The antibody Fv covered a patch of its target, a DUF1653 domain-containing protein, made up of a loop rich in polar and charged residues and the strands beside it. All structures described here were modeled, and every effect on binding is a computed estimate that has not been tested by experiment.

The target sequence was: MREIKIGGKYKHYKGNLYEVIMVARDSDNPKRELVVYRGLYDSPEFGKNPVWVRSKEDFLAKVTEDGKTFFKFEEVMRKTE

The starting Fv was: VH: QVQLQQPGTDLVKPGASVKLSCKASGYLSKNQAMHWVKQRPGQGLEWIGNIFTENGKINQNEKFKNKATLTVDKSSSTAYMHLSSLTSEDSAVYYCAINNYGDEYWGQGTTLTVSS VL: DIVMTQSQKFMSTSVGDRVSVTCKASQNVINNVAWYQQKPGQSPKALIYSARIRFSGVPDRFTGSGSGTDFTLTISDVQSEDLTEYFCEQGYSSIVTFGGGTKLEIK

Computed backbone of the complex, before any changes:
Amino acid sequence: MREIKIGGKYKHYKGNLYEVIMVARDSDNPKRELVVYRGLYDSPEFGKNPVWVRSKEDFLAKVTEDGKTFFKFEEVMRKTE
Amino acid sequence: QVQLQQPGTDLVKPGASVKLSCKASGYLSKNQAMHWVKQRPGQGLEWIGNIFTENGKINQNEKFKNKATLTVDKSSSTAYMHLSSLTSEDSAVYYCAINNYGDEYWGQGTTLTVSS
Amino acid sequence: DIVMTQSQKFMSTSVGDRVSVTCKASQNVINNVAWYQQKPGQSPKALIYSARIRFSGVPDRFTGSGSGTDFTLTISDVQSEDLTEYFCEQGYSSIVTFGGGTKLEIK
Repeated sequence: MREIKIGGKYKHYKGNLYEVIMVARDSDNPKRELVVYRGLYDSPEFGKNPVWVRSKEDFLAKVTEDGKTFFKFEEVMRKTE
Repeated sequence: QVQLQQPGTDLVKPGASVKLSCKASGYLSKNQAMHWVKQRPGQGLEWIGNIFTENGKINQNEKFKNKATLTVDKSSSTAYMHLSSLTSEDSAVYYCAINNYGDEYWGQGTTLTVSS
Repeated sequence: DIVMTQSQKFMSTSVGDRVSVTCKASQNVINNVAWYQQKPGQSPKALIYSARIRFSGVPDRFTGSGSGTDFTLTISDVQSEDLTEYFCEQGYSSIVTFGGGTKLEIK
């Protein structure tokens, strides 16, 4: 299973870019880890760089579309210069 | 590589209207919103509103609802702001700005002068 | 609308000093505050997003801090080019608002 990098940037397969803030434990089920991350975009409803959460398993999951399998979120190295 | 291009100046008479443009170029994200910001001489920044290129959704400062109309031409990646019933209070620099993949880009601004 | 207040319009400092610019939101904006620098005749330049994260290329002498309603931009080892104007901004709401600005000037 891939490791989640705190501060890492990830591209969602639908094209949006995100930045991981932290990984937390669910206080009702502490074995369940949750990824807290922000969008690197403006949201029509939720302002600039909205913050989201989803389970670690779902964040690291694969997606199958049109017979092709790929990561839901894929880590990217942003070239600054 | 992303650039926002605005005309440098525009001179108009009181009571007229003007349509300011902001053309985005370079590799743009799908979730683009074009923001518009007003700055009078020697004054602070005042957010006017934004418009989303995918569906034309507008969020706008209530102060400007009867002054500014925001539109976008998706095919040319150009946003427009129409200012109506111009007065001297509308003399300002008008900026456009975007958040593109987490980086912020600002145009150089259009200086609008409303003078008789 | 969420009001962003920069209580100091002018601040005096010297090259090499440490200075802090403050910004207060009228309601909780969590961490959704950005800081901008603006030199005369230029468009604003983004420095900080999400209260404390520097944009690429911004010198590390610029640090952001705070959460909720109270936010601070700190400039350590002030350089002559830093003696200009700073604005805070909240983007928590779909309606964006700026602070009134703080001008840093030489003591």

Binder residues carry the prefix HC (heavy chain) or LC (light chain), while unprefixed residues belong to the target. Numbering runs sequentially along each chain, without an antibody numbering scheme.

In the starting model, the target loop from L40 to N49 lay across both chains. HC A33, HC H35 and HC F52 gathered around D42, and HC N59 hydrogen-bonded to the backbone of P44. Farther along, K48 formed salt bridges with HC E104 and LC E89, while its backbone was held by LC N32 and LC G91. On the strands, HC Y101 rested on L17, and LC Y49 and LC S50 hydrogen-bonded to E19 and R38, respectively. Each variant was made from the best design available at that point, called the parent, and compared with it.

The edit HC Y101W, in CDR-H3, had a strongly negative predicted effect. The tyrosine had packed against L17, but with tryptophan the complex could not be modeled with confidence. The larger indole may have been difficult to fit against the strand, although no reliable structure was available to show this. The starting design remained the parent.

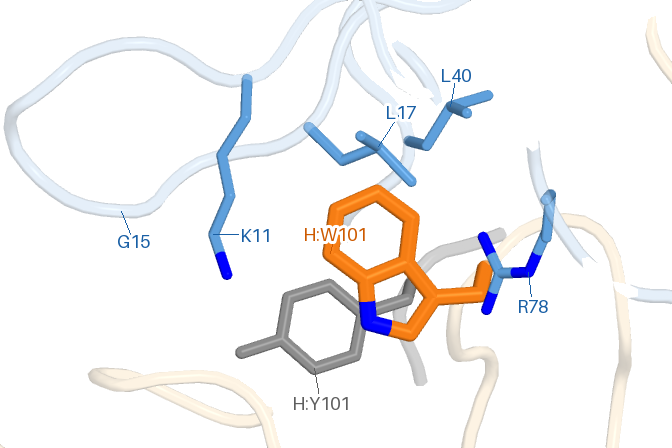
HC Y101W is overlaid on the parent's pose near K11, G15, L17, L40 and R78, with the old side chain in gray, the new one in orange and target residues in blue. Each close-up shows one of several predicted models, with close polar atoms joined by dashes; some don't hold up in repeat predictions, and the text doesn't count them.

For LC S93N, in CDR-L3, the predicted effect was also strongly negative. The serine had only grazed G47, yet the asparagine variant had no dependable binding orientation. So slight a contact did not account for so large a loss, and the edit was dropped.

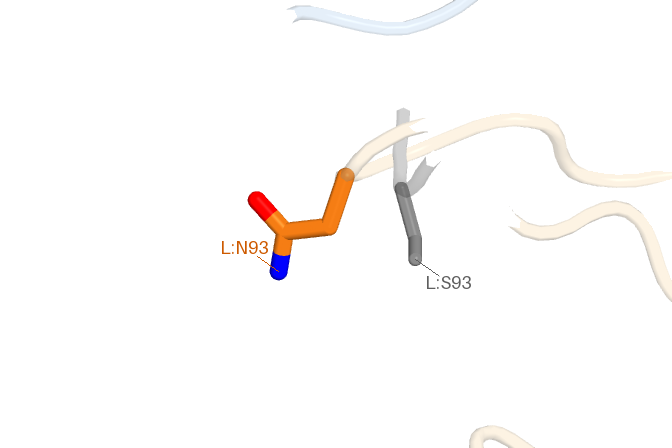
LC S93N is overlaid on the parent's pose, with no target residue near enough to be drawn.

HC K57L, in CDR-H2, was likewise strongly negative in the prediction. The lysine had lain at the edge of the interface, in light contact with P44. Leucine might seem a natural partner for a proline ring, but it left the placement of the Fv uncertain. Perhaps this rim position suited a flexible, charged side chain better than a branched hydrophobic one. The lysine was kept.

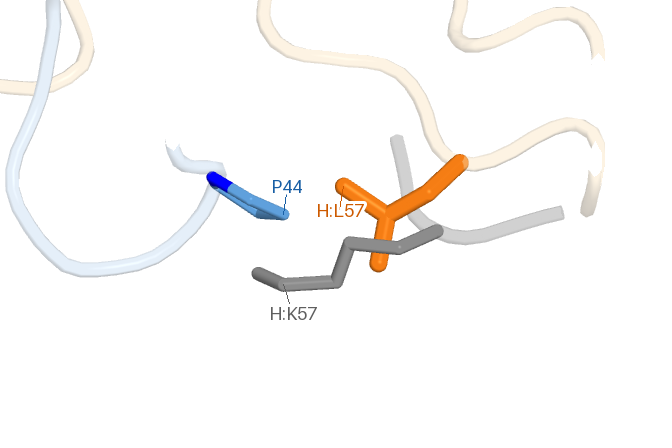
HC K57L is shown beside P44 of the target.

With LC S93T, the predicted effect was positive. Threonine brushed G47 just as serine had, while LC E89 gained packing against K48 in addition to its salt bridge. Unlike asparagine, threonine preserves the short hydroxyl-bearing side chain of serine, and its added methyl group may have steadied CDR-L3 beside the target loop. This variant became the parent.

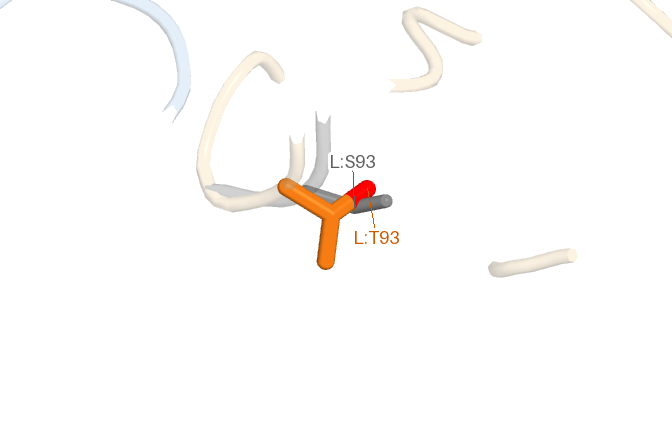
LC S93T is shown with no target residue close enough to appear.

The combination of HC N100T, LC N31Q, LC Y92F and LC S94A also had a positive predicted effect. HC T100 came lightly against L40, where the asparagine had made no steady contact, and LC Q31 gave up a faint contact with R38. LC F92 stayed at the margin of F46 and G47, as did LC A94 beside P44, E45 and G47, so removing their hydroxyl groups changed little directly.

Elsewhere, HC Y27 gained a hydrogen bond to K11, the backbone hydrogen bond with L40 passed from HC G102 to HC Y101, and LC V96 lost its packing on K48. These shifts suggested a small resettling of CDR-H3, but no single edit could be credited. All four were carried forward.

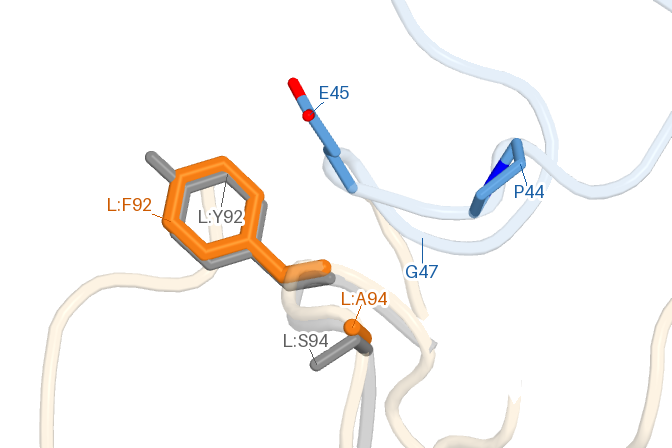
LC S94A and LC Y92F are shown with P44, E45 and G47.

A negative effect was predicted for HC Q32L, in CDR-H1. Neither side chain touched the target consistently, but neighboring contacts changed. HC N99 lost its hydrogen bond to N49, and HC Y101 lost both its packing on L17 and its backbone bond with L40. New packing of LC Y49 against E19 and L40 apparently did not compensate. The glutamine, which may have helped to position CDR-H3, was retained.

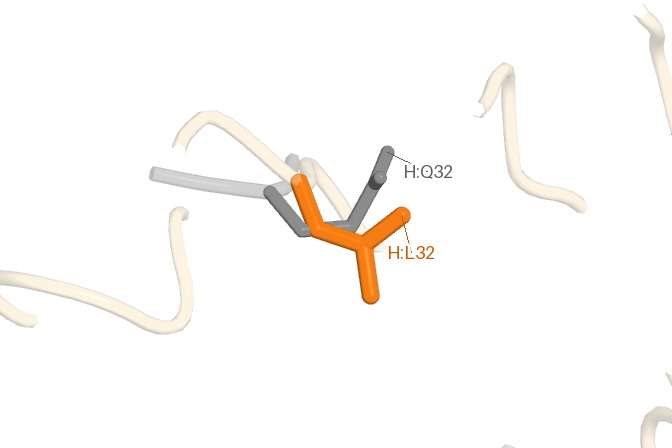
HC Q32L is shown with no target residue within drawing range.

When HC T100Y, HC Y101N, LC N32D and LC S50W were introduced together, the predicted effect was strongly negative, and no trustworthy complex emerged. In the parent, HC T100 had skimmed L40, HC Y101 had engaged L17 and L40, LC N32 had bonded to the K48 backbone, and LC S50 had bonded to R38. The edits removed an aromatic ring from L17, replaced an amide with a carboxylate that cannot normally donate a hydrogen bond, and put bulky rings in place of small side chains. Any of these could have contributed, and none was kept.

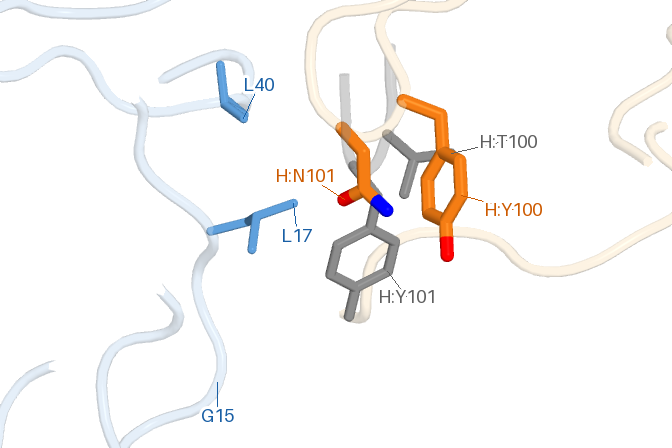
HC Y101N and HC T100Y are shown near G15, L17 and L40.

HC M34F, HC E104Q and LC I30Q were jointly positive in their predicted effect. Neither HC position 34 nor LC position 30 made steady target contact before or after the change. HC Q104 gave up the glutamate's salt bridge and only grazed K48, which kept LC E89 as a charged partner and regained packing from LC V96. Meanwhile, HC N99 exchanged its hydrogen bond to N49 for a hydrogen bond and packing with D42, and HC Y27 lost its bond to K11.

One interpretation was that a single acidic partner sufficed for K48, and that fuller engagement of D42 was worth more than the contacts lost. The three edits were not separated, and they entered the parent as a group.

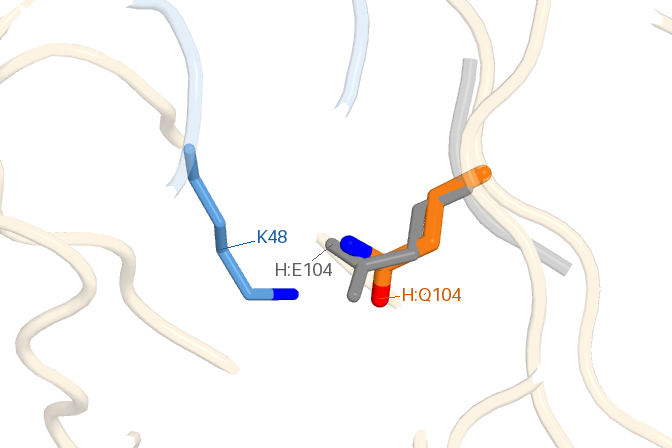
HC E104Q is shown next to K48.

The predicted effect of HC N99H, HC Y101Q, LC G91Q and LC F92W was strongly negative. HC H99 left D42 to pack on L40 and Y41 and bond to the L40 backbone. HC Q101 merely skimmed K11, G15 and L17 instead of packing on the leucine, and LC W92 remained as peripheral as the phenylalanine. LC Q91 kept the backbone bond with K48, packed against that residue and bonded to N49, while LC A94 gained packing on E45. However, LC E89 and LC V96 no longer packed on K48. The new contacts seemed a poor exchange for those lost at D42, L17 and K48, and the parent was unchanged.

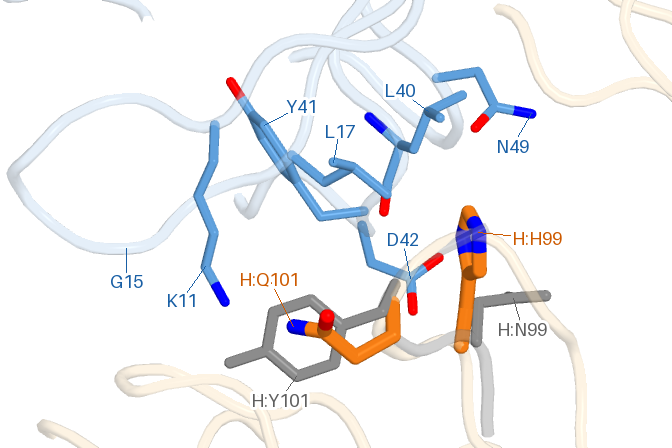
HC N99H and HC Y101Q are shown among K11, G15, L17, L40, Y41, D42 and N49.

HC F52I, in CDR-H2, produced a large negative effect in the prediction. The phenylalanine had lain across D42, S43 and P44, whereas the isoleucine variant could not be placed reliably. A flat aromatic ring can cover a stretch of backbone and stack against proline, which a shorter, branched side chain probably could not reproduce. Phenylalanine stayed.

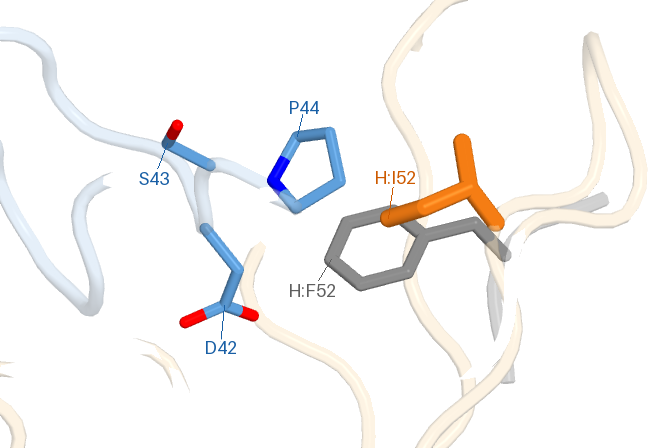
HC F52I is shown against D42, S43 and P44.

The reversion LC A94S was essentially neutral in its predicted effect. Serine made the same glancing contacts with P44, E45 and G47 as alanine. Either small residue therefore seemed acceptable, which suggested that LC S94A had contributed little to the earlier gain of its group. The parent kept alanine.

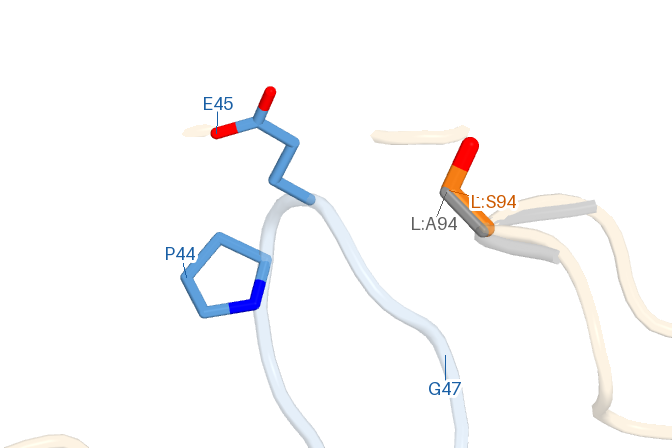
LC A94S is shown alongside P44, E45 and G47.

For HC G102L, in CDR-H3, the prediction was strongly negative. The glycine had been in slight contact with L17 and L40, and leucine packed on K9 and L17, so the added contacts did not themselves explain the loss. Glycine permits backbone conformations and close approaches that other residues do not, and the loop may have depended on these. The edit was discarded.

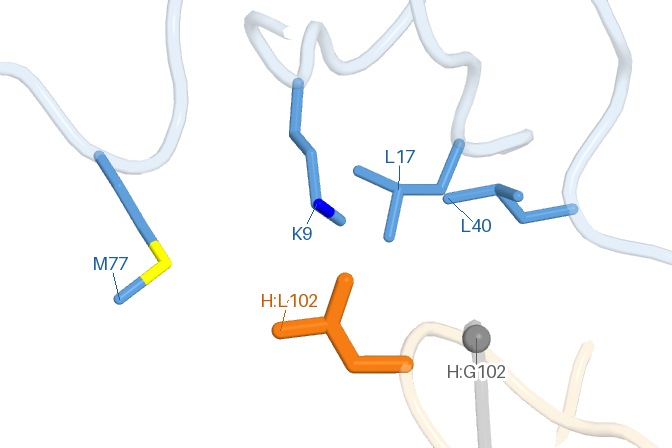
HC G102L is shown with K9, L17, L40 and M77.

Combining HC A33H, HC N99R, LC Y49H and LC A94H had a strongly negative predicted effect and left the binding mode unresolved. HC A33 and HC N99 had both packed on D42, with the asparagine also hydrogen-bonding to it. LC Y49, a framework residue, had bonded to E19 and packed on L40, while LC A94 had sat at the rim. Histidine and arginine can pair with aspartate, but here they may have crowded D42, and a histidine would probably fall short of the tyrosine's reach to E19. The cause could not be isolated, and the set was rejected.

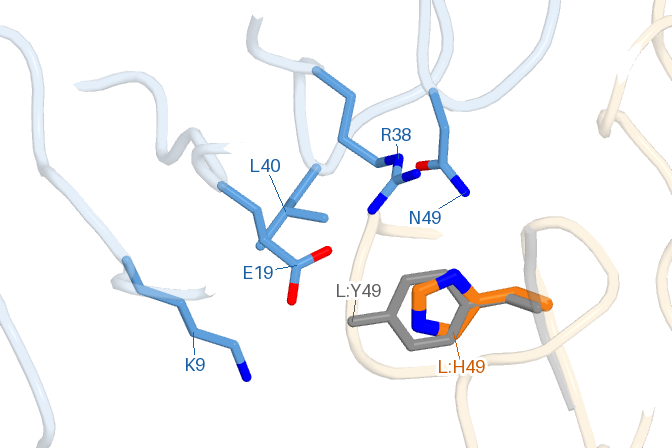
LC Y49H is overlaid on the parent's pose near K9, E19, R38, L40 and N49.

LC G91Y, in CDR-L3, was predicted to have a strongly negative effect. The tyrosine packed on K48, as HC N99 now did, but the glycine's backbone hydrogen bond with that residue disappeared. So did the bond from LC N32 and the packing from LC E89 and LC V96. The ring appeared to displace the lysine from its usual partners, and glycine was retained.

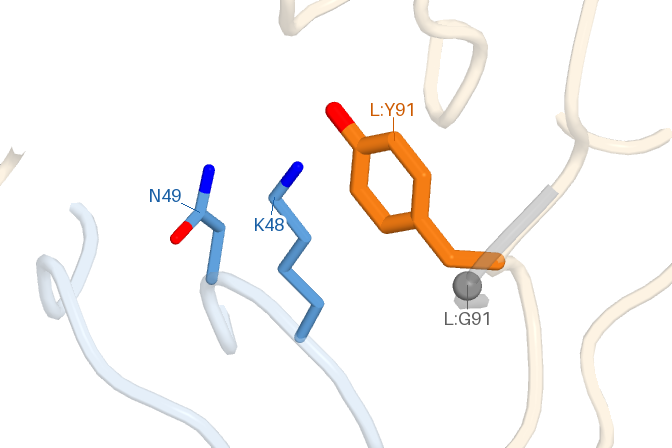
LC G91Y is shown with K48 and N49.

The predicted effect of LC G91W was strongly negative as well. Tryptophan hydrogen-bonded to the K48 backbone and packed on K48 and N49, yet the same contacts from LC N32, LC E89 and LC V96 were lost. Glutamine, tyrosine and tryptophan at this position had each packed on K48 in variants that lost the surrounding packing, suggesting that glycine served by leaving room for the lysine. The parent again stood.

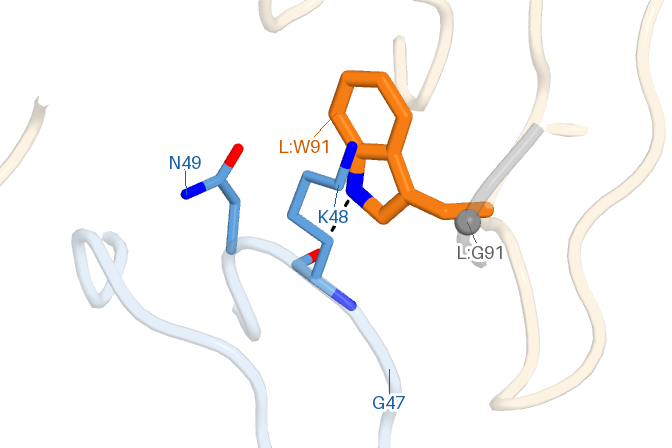
LC G91W is shown with G47, K48 and N49.

Together, HC G102D, LC N32M and LC F92Y gave a strongly negative predicted effect, with no credible arrangement of the complex. Aspartate put a charge where glycine had approached the hydrophobic L17 and L40, and methionine lacked the amide with which LC N32 could bond to the K48 backbone. LC F92Y, at the margin of F46 and G47, restored a residue tolerated in earlier parents, making it the least likely cause. None of these edits was adopted.

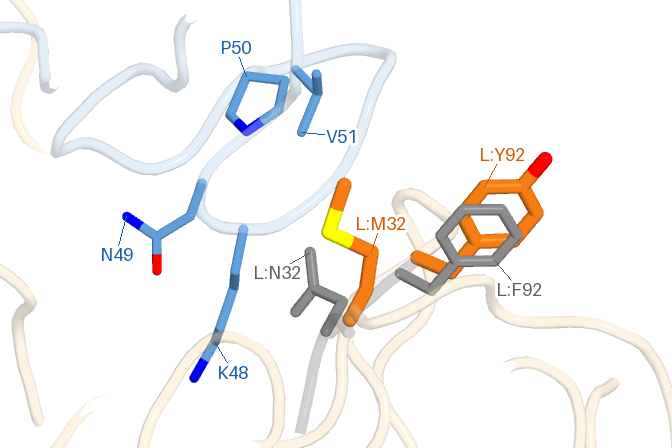
LC N32M and LC F92Y are shown near K48, N49, P50 and V51.

The best design overall thus carried HC M34F, HC N100T, HC E104Q, LC I30Q, LC N31Q, LC Y92F, LC S93T and LC S94A. Its predicted binding was far better than that of the starting Fv, although the modeled interface was only moderately confident.

Its sequence was: VH: QVQLQQPGTDLVKPGASVKLSCKASGYLSKNQAFHWVKQRPGQGLEWIGNIFTENGKINQNEKFKNKATLTVDKSSSTAYMHLSSLTSEDSAVYYCAINTYGDQYWGQGTTLTVSS VL: DIVMTQSQKFMSTSVGDRVSVTCKASQNVQQNVAWYQQKPGQSPKALIYSARIRFSGVPDRFTGSGSGTDFTLTISDVQSEDLTEYFCEQGFTAIVTFGGGTKLEIK

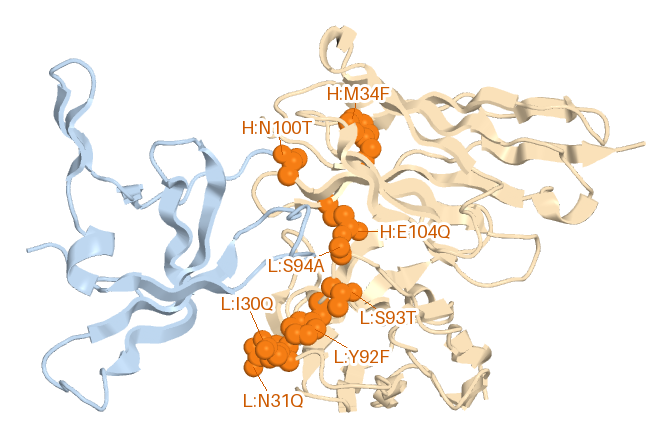
The whole final complex is shown with the target in pale blue, the binder in pale orange and the side chains that differ from the start as orange spheres.

Overall, the predictions favored a binder that held the target loop at both D42 and K48. Around D42, they favored a small residue at HC A33 and compact hydrogen-bonding side chains at HC H35 and HC N99. The adjoining stretch to P44 was best served by the aromatic ring of HC F52, flanked by HC K57 and the amide of HC N59. K48 was suited by an acidic partner at LC E89, hydrophobic packing from LC V96, an amide at LC N32 and the space left by LC G91, while a second acid at HC position 104 appeared dispensable. On the strands, the favored arrangement kept HC Y101 on L17 with the flexible HC G102 beside it, and hydroxyl groups at LC Y49 and LC S50 for E19 and R38.

The predicted gains came from mostly conservative edits around these positions, such as threonine at LC position 93. The predictions argued against filling either glycine position, exchanging the aromatic residues on P44 and L17, or placing leucine at HC positions 32 and 57. Above all, they disfavored adding bulk for new contacts when it displaced those already holding the loop.